Researcher: The target is an RloB domain-containing protein, with this sequence: MARRSFRAKYRKELKRRGADRDVPDRVLIVTEGSKTEPDYFRKLIAELGLRTAQVRITGDGGSAPVSVVEDGLRILQQDPDFEQVYFVFDRDRHDSYDGALDTIKGLGKKRAYKGVTIVAVTSVPCFEIWFMMHVSQSRKPYESAKTGGSPGSAVLSDLKKTDLFACYEKGECAQFDEIAPFRDDAKSRAGLFLTQAQEEGTTEFHENPSTRVHLVVGALETLSKVNRKI

The starting minibinder is: MSLYEQVMAKFEEMKRLFEEVKPDLTKEWQTNFTAVIILLSDVTPDDADDYEMLDYLKGLLERNIKLAKKFIKEAKERAQ

Predicted structure:
């Protein structure tokens, strides 16, 4: 009773969807603990007319990719009723990055998460590459070895050279409304860069530059459309 | 040995290797071991027929055991 009941109880306490097949998905977005990523996603859900009861965004985790995973698991322990889970993190340090990816992949293999979309939403080198994709077609790789600066600093430097992001500061997306008209272009560009890297034989999640933020953006847009039909 | 028993035996081996590296432990190794702990913490005998999960965990453990042994070897060479 206890072991099978625990797993059955875990799944059966997710009964919100079982009684009504037309109930829209709940989405969990787990970010590194601060500023730009949660601000961007909050502005996006507001623009799309999505409710905080449908899309939960957190940013209390530490800065390491494994901390993002740990924070999301803590939330899922308390509130398991999500159909989509997105772990958002940068290629911060190699050691923690691959461990986080292994963990997320393993979660997707567990019976407790059968039927749940679980995605590692990576950005290489950093989240600002998503902003770059709104204003530039460049596929220039970002590496640290030649100049002594970090790859993330190089993205930030290039971003600030563009007209729209000249005054960009980490911690918020003040440019959200100004870049919104280019979002479809950015989504297409993010997908194209992944495809091109795959054709070149690049290891998954190590494409440079790359982002998977377009997957979250697309998922939220789809959720907004489903809400209008219900 | 069943696949479940193989996985749990490898988990015990990885825990022993973790204790061996603990005095010299780096932050990076701690994060890799944390990932293994997270995934295996709720695995029970009731999961013995979840072959897809168990096969993934076996491969993950094999890779991490190999890395731990490499770290131990390198640490011993630095002490010389």
């Amino acid at each position: 009773m206890a072991r099978r009941s625990f797993r059955a109880k875990y799944r059966k306490e997710l009964k919100r969807r079982g009684a009504d097949r037309d109930v829209p998905d709940r989405v969990l977005i787990v970010t590194e603990g601060s500023k730009t990523e949660p601000d961007y996603f909050r502005k996006l859900i507001a623009e799309l007319g999505l409710r905080t009861a449908q899309v939960r965004i957190t940013g209390d985790g530490g800065s390491a990719p494994v901390s993002v995973v740990e924070d999301g698991l803590r939330i899922l322990q308390q509130d398991p009723d999500f159909e989509q889970v997105y772990f958002v993190f940068d290629r911060d340090r190699h050691d923690s990055y691959d461990g986080a990816l292994d963990t997320i992949k393993g979660l997707g293999k567990k019976r407790a998460y059968k039927g749940v979309t679980i995605v590692a939403v990576t950005s290489v080198p950093c989240f600002e590459i998503w902003f770059m994709m709104h204003v530039s077609q460049s596929r220039k790789p970002y590496e640290s070895a030649k100049t002594g600066g970090s790859p993330g600093s190089a993205v930030l430097s290039d971003l600030k050279k563009t007209d729209l992001f000249a005054c960009y500061e980490k911690g918020e997306c003040a440019q959200f409304d100004e870049i919104a008209p280019f979002r479809d272009d950015a989504k297409s560009r993010a997908g194209l860069f992944l495809t091109q890297a795959q054709e070149e034989g690049t290891t998954e999640f190590h494409e440079n530059p790359s982002t998977r933020v377009h997957l979250v953006v697309g998922a939220l847009e789809t959720l907004s459309k489903v809400n209008r039909k219900i | 040995m069943s696949l479940y028993e193989q996985v749990m035996a490898k988990f015990e081996e990885m825990k022993r290797l973790f204790e061996e590296v603990k005095p010299d432990l780096t932050k990076e190794w701690q994060t890799n071991f944390t990932a293994v702990i997270i995934l295996l913490s709720d695995v029970t005998p009731d999961d013995a027929d979840d072959y897809e999960m168990l096969d993934y965990l076996k491969g993950l453990l094999e890779r991490n055991i190999k890395l731990a042994k490499k770290f131990i070897k390198e640490a011993k060479e630095r002490a010389q």

Modeller: All structures here are computed, so every effect on binding is a prediction rather than a measurement.

Researcher: The first step is T44Q, at a binder loop threonine that only grazes the target's R3 and R7. Does it help, hurt, or make no difference?

Modeller: It is predicted to hurt. Q44 just brushes target R111, whose salt bridge with binder D49 passes to binder D47, and binder M53 gains contact with target G106. These small exchanges don't clearly explain the loss.

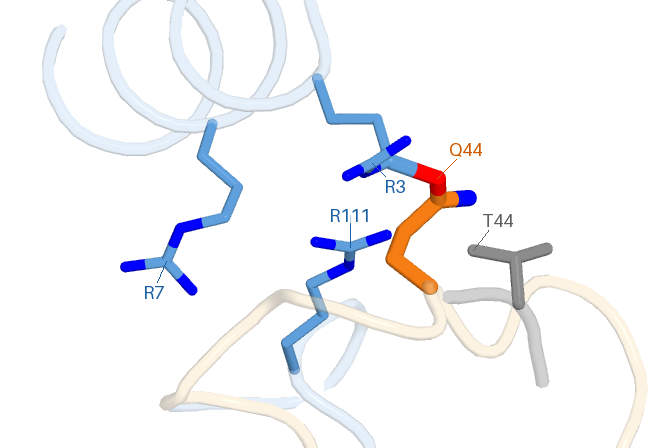
T44Q, with the old side chain in gray, the new one in orange, and target R3, R7 and R111 in blue. Each close-up shows one of several predicted models, with close polar atoms joined by dashes; a bond that most other predictions lack is treated as absent in the text.

Researcher: In the same loop, D50 lies against target R111 and forms a salt bridge with it. Is D50A better, worse, or the same as the start?

Modeller: Far worse, in the prediction. Alanine makes no lasting contact, the binder shifts, and its D47 loses a salt bridge to target R7. The aspartate's particular fit against R111 probably anchors this loop.

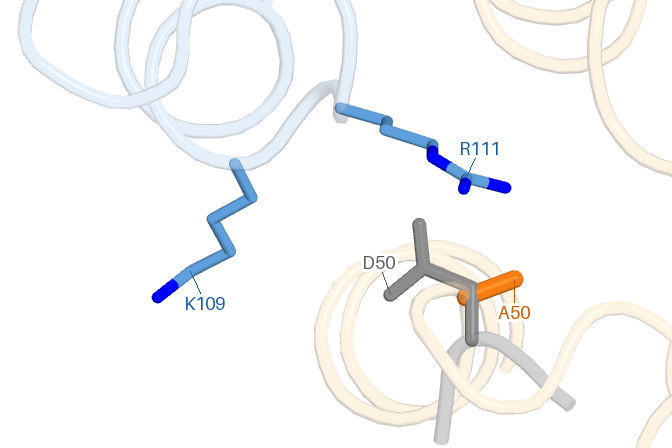
D50A with target K109 and R111.

Researcher: On the binder's second helix, E28 touches target D95 and A35 touches target G99. What's the binding outcome of E28Q/A35R?

Modeller: A large predicted reduction. The pose moves, Q28 meets target A64, and binder T31 leaves target S96. R35 contacts target V66, E70, G99 and T103, hydrogen bonding to the last two. Its bulk may force a poorer fit despite these contacts, though either change could be responsible.

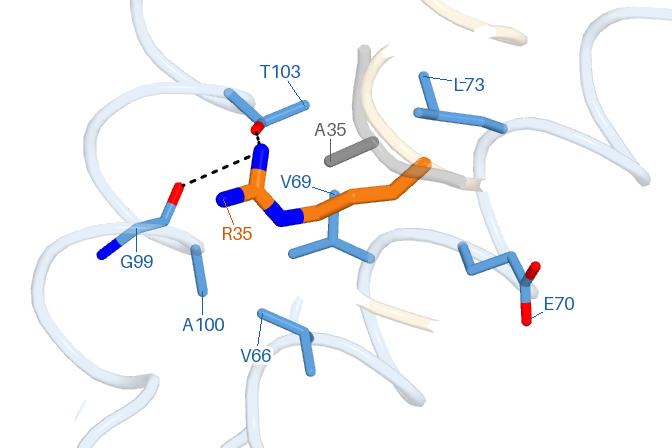
A35R with target V66, E70, G99 and T103, the old binder overlaid on the new pose.

Researcher: Binder loop residue D47 pairs with target R7. Would you keep D47E or drop it?

Modeller: Drop it; predicted binding suffers. E47 rests against target R4 instead, and binder L39 loses its backbone hydrogen bond to target K110. The charge is unchanged, so the extra length seems to be the problem.

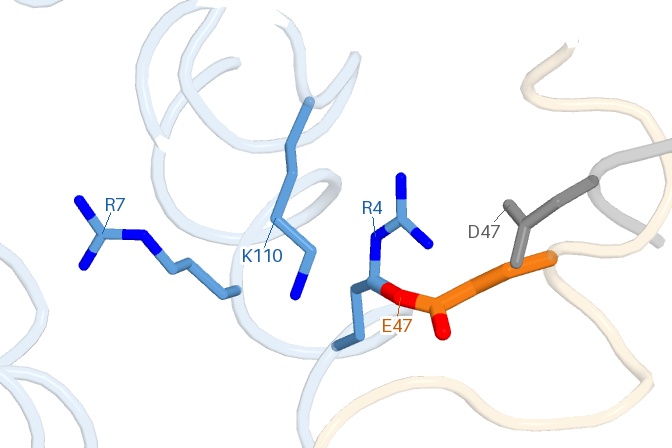
D47E with target R4, R7 and K110.

Researcher: Besides making that backbone bond, L39 on the second helix nestles among target T103, G106 and L107. Would L39D bind more weakly or more strongly?

Modeller: Much more weakly, by prediction, and there is no reliable bound arrangement to read contacts from. Aspartate probably pays to shed its water while giving up leucine's nonpolar packing.

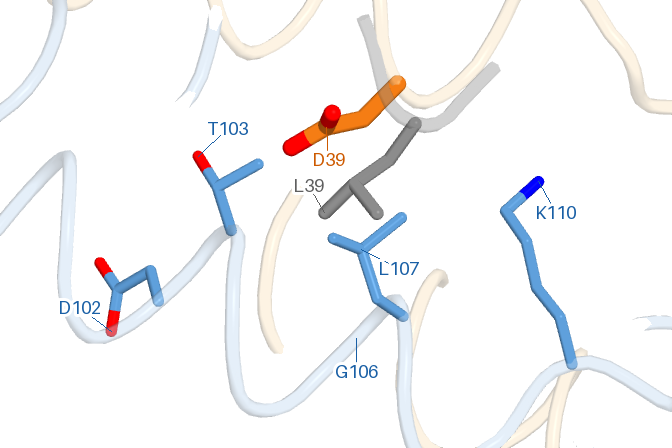
L39D overlaid on the earlier design's pose, with target T103, G106, L107 and K110.

Researcher: What is the expected affinity change for L39R, which replaces the same leucine with a positive residue?

Modeller: A large decrease is expected, again without a dependable pose. Both signs of charge fare badly, which suggests that this patch of target helix needs a hydrophobic partner.

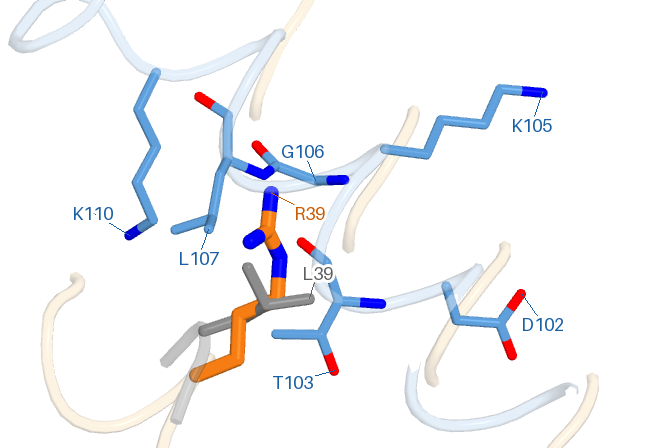
L39R overlaid on the earlier design's pose, with target D102, T103, G106 and L107.

Researcher: Rate D47Y, which puts a ring in place of the aspartate paired with target R7. Helps, hurts, or neutral?

Modeller: It hurts modelled binding. Y47 lies against target F6 and hydrogen bonds to its backbone, replacing the salt bridge. Taken with glutamate, this suggests that the short aspartate suits the loop better than larger side chains.

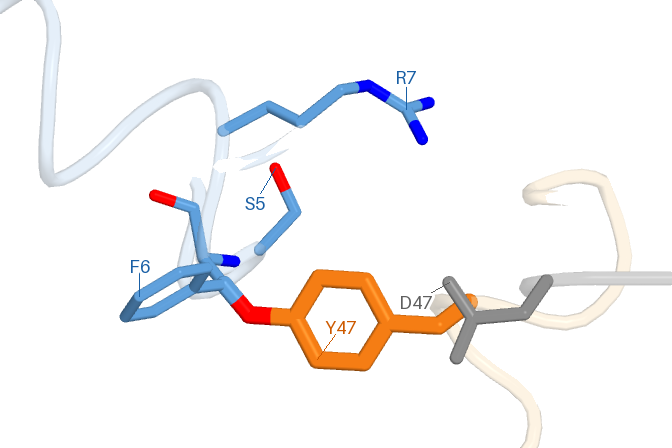
D47Y with target S5, F6 and R7.

Researcher: K27V/L39K changes a binder lysine with no stable target contact, plus the leucine against target T103, G106 and L107. Is it better, worse, or the same?

Modeller: It is predicted to be far worse, and the binder can't be placed with confidence. K27V isn't assessed separately, but the result fits the other charged replacements of L39.

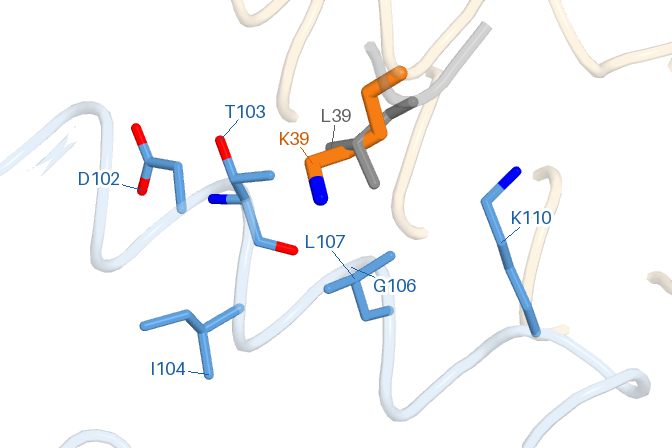
L39K overlaid on the earlier design's pose, with target T103, G106, L107 and K110.

Researcher: Binder loop residue D49 also forms a salt bridge with target R111. What's the outcome of D49H?

Modeller: No meaningful shift in predicted binding, so the start remains the best design so far. H49 has no steady partner, and the bridge from binder D47 to target R7 goes too. Both bridges appear dispensable, perhaps because binder D50 still holds R111.

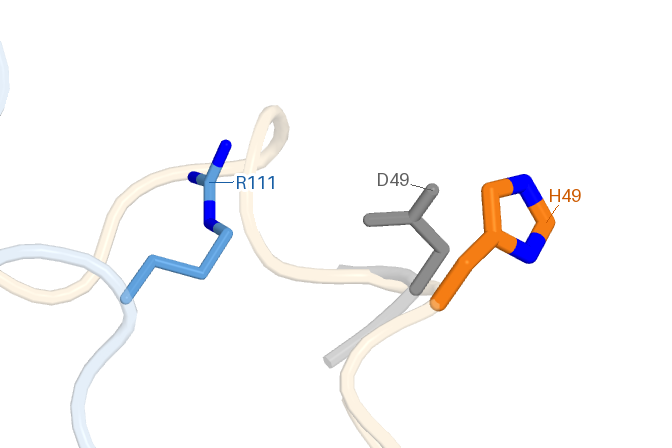
D49H with target R111.

Researcher: Binder E28 touches target D95. Y56, on the binder's third helix, lies along target K105, G106 and K109 and hydrogen bonds to the backbone of target D102. Would you keep E28K/Y56R?

Modeller: Drop it; predicted binding suffers badly, and no trustworthy pose emerges. Arginine removes an aromatic surface and brings positive charge beside two target lysines. That is a plausible cause, but the charge reversal at binder position 28 may contribute.

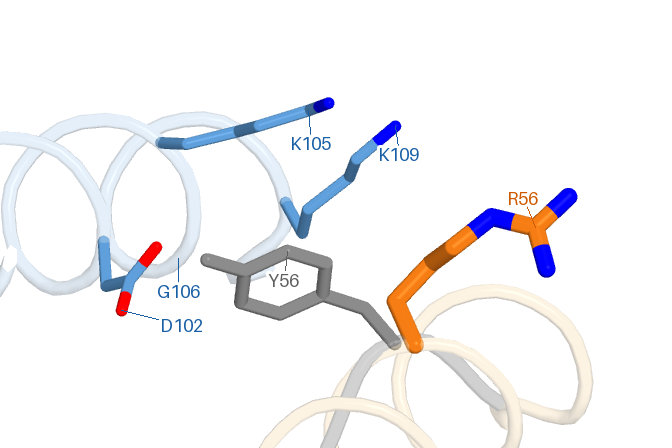
Y56R overlaid on the earlier design's pose, with target D102, K105, G106 and K109.

Researcher: In the binder's loops, T26 has no regular target contact and T44 skims target R3 and R7. Would T26S/T44D bind more weakly or more strongly?

Modeller: Probably neither; the predictions are roughly equal, and the pair isn't carried forward. Neither new residue engages the target. Binder A35 and D50 gain contact with target T103 and K110 respectively, while binder L39 loses its backbone hydrogen bond. An acid near the target's arginines evidently doesn't guarantee a salt bridge.

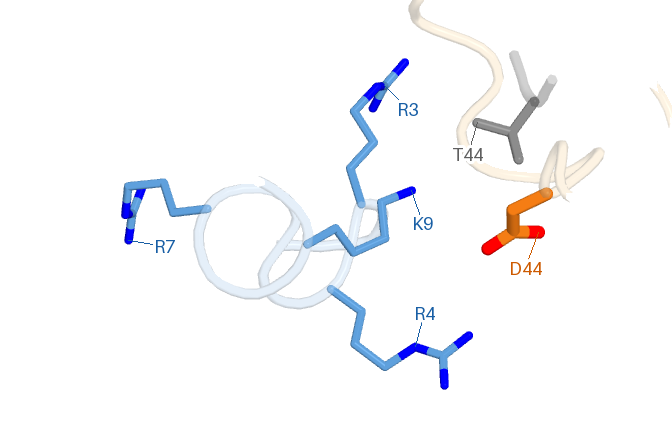
T44D with target R3, R4, R7 and K9.

Researcher: Binder A35 sits against target G99. What affinity change is expected for A35E?

Modeller: A large predicted decrease, with no convincing placement of the binder. Alanine opposite glycine lets two helices approach closely, so a long, charged side chain probably fits poorly, as the variant containing A35R also suggests. Nearby target E70 may add repulsion.

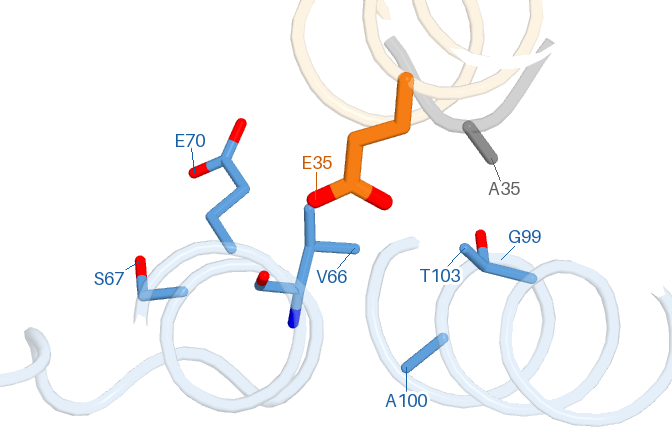
A35E overlaid on the earlier design's pose, with target V66, E70, G99 and T103.

Researcher: Binder D50 pairs with target R111, and E52 on the binder's third helix pairs with target K109. Does D50H/E52Y help, hurt, or do neither?

Modeller: It hurts greatly in the prediction. Both salt bridges vanish, H50 finds no stable contact, Y52 hardly reaches K109, and the binder shifts. Removing acids opposite this basic stretch is the likely cause. Losing D50 alone is already costly, so the share due to E52Y is unclear.

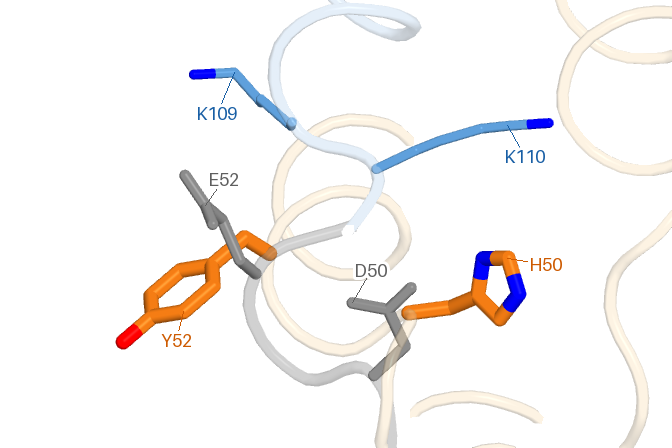
D50H/E52Y with target K109 and K110, the old binder overlaid on the new pose.

Researcher: I38, on the binder's second helix, touches target E70, L73 and T103, while binder loop residue A48 has no steady contact. Is I38M/A48E better, worse, or the same?

Modeller: Worse, as modelled. M38 keeps E70 and L73 but loses T103, E48 stays unengaged, and contacts gained elsewhere don't compensate. Branched isoleucine may fit better than flexible methionine, though A48E can't be ruled out.

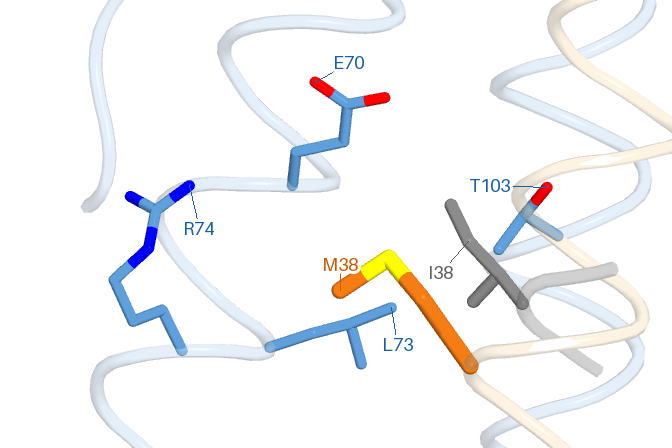
I38M with target E70, L73, R74 and T103.

Researcher: Binder loop residue P45 makes no sustained contact with the target. What does P45E do to binding?

Modeller: Nothing meaningful is predicted, so proline stays. The glutamate finds no partner either, and the position probably lies too far from the target for its charge to matter.

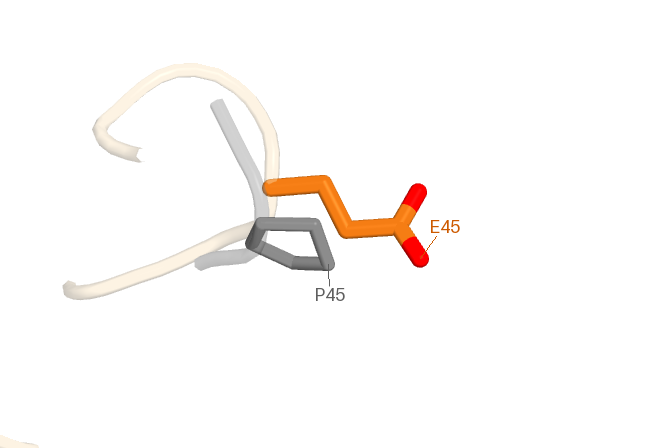
P45E, with no target residue close enough to draw.

Researcher: L40, on the binder's second helix, also lacks a steady target contact. Would you keep L40I or drop it?

Modeller: Keep it; predicted binding improves, making this the best design so far. I40 doesn't engage the target, and binder D47 loses its bridge to target R7, so the contacts don't explain the gain. Isoleucine might adjust the packing of the helix that carries I38 and L39.

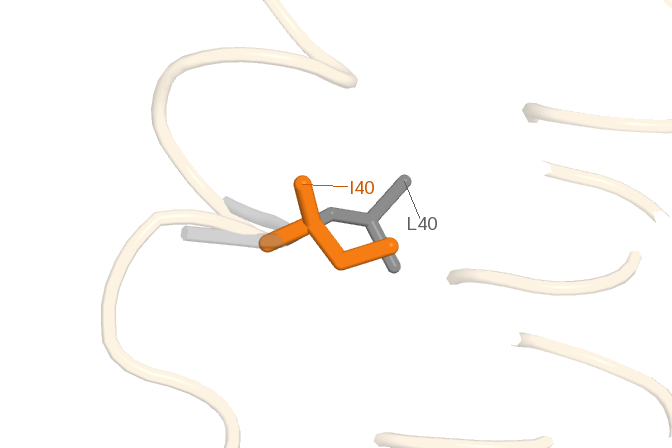
L40I, with no target residue close enough to draw.

Researcher: The next step adds M14V/T31V to that design. M14, on the binder's first helix, has no stable target contact, and T31, on its second, now touches target D95 and S96. Weaker or stronger?

Modeller: Stronger, by prediction, so both changes join L40I. V14 stays out of contact, while V31 meets target V66 and E70 in a shifted pose. Binder E28 now touches target A64 and hydrogen bonds to the side chain and backbone of target S96. Binder I38 gives up target E70 and T103, and binder D50 loses a hydrogen bond to the backbone of target R111. Trading threonine's hydroxyl for a methyl plausibly suits the nonpolar V66, but neither change can be credited alone.

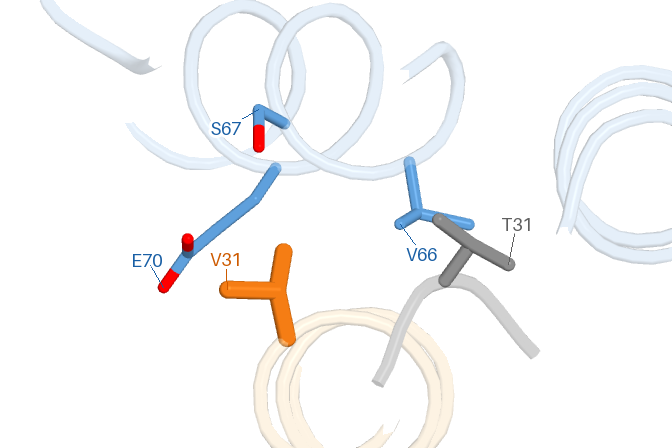
T31V with target V66, S67 and E70, the old binder overlaid on the new pose.

Researcher: In this design, binder D50 still forms its salt bridge with target R111. What is the expected affinity change for D50E?

Modeller: A large decrease is expected. E50 keeps the bridge and even adds packing and a hydrogen bond to R111's backbone. But the pose shifts, and although binder I38 regains its earlier contacts, binder E28 loses target A64 and its hydrogen bonds to target S96. The longer side chain may hold R111 at the expense of the fit elsewhere.

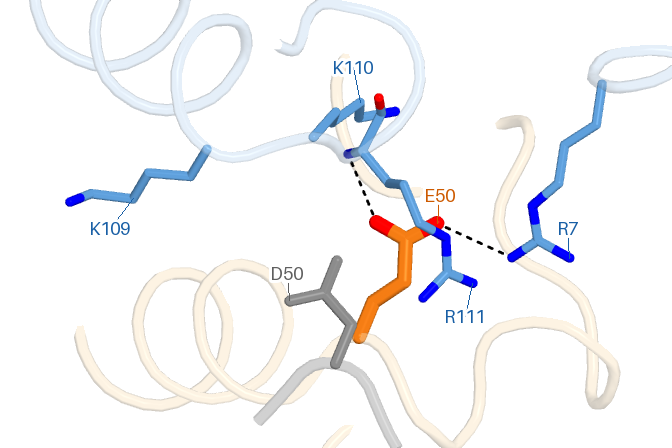
D50E with target R7, K109, K110 and R111.

Researcher: Which design is best overall?

Modeller: The one carrying M14V/T31V/L40I, which is predicted to bind far better than the start, with a confidently modelled interface. Its sequence is: MSLYEQVMAKFEEVKRLFEEVKPDLTKEWQVNFTAVIILISDVTPDDADDYEMLDYLKGLLERNIKLAKKFIKEAKERAQ

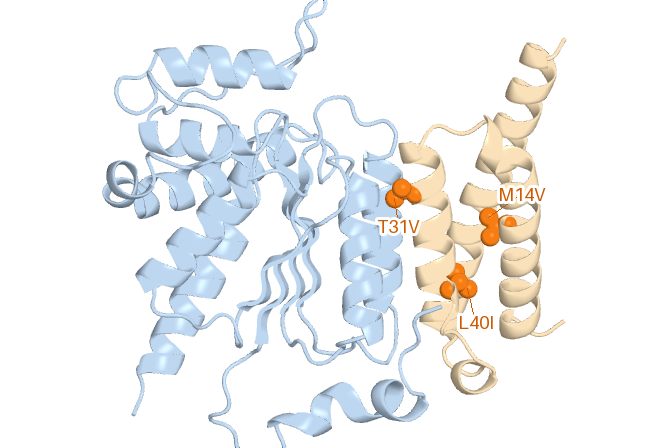
The final complex, with the target in pale blue, the binder in pale orange, and the side chains changed by M14V/T31V/L40I as orange spheres.

Researcher: What does this target want from a binder?

Modeller: The predictions favor a nonpolar face on the binder's second helix: leucine at 39 against target T103, G106 and L107, a small alanine at 35, and isoleucine at 38 against target L73, R74 and Q77. They also favor valine at 31 beside target V66, assessed only together with valine at 14, and isoleucine at 40, outside the contact surface. Binder E28 adds hydrogen bonds to target S96.

Around that face, they favor acids opposite the target's basic residues, above all aspartate at binder position 50 for target R111. The best design also pairs binder D47, D42 and E52 with target K9, K110 and K109 respectively, lays the ring of binder Y56 over target G106, and bridges binder R63 to target D102. Of these, only D47 is changed on its own.

The changes to avoid are charge at binder position 39, long charged side chains at 35, larger residues at 47, glutamine at 44, and replacing D50, even with glutamate. Positions 45 and 49 look more tolerant. Added contacts are a poor guide by themselves, since a side chain can gain several while predicted binding falls.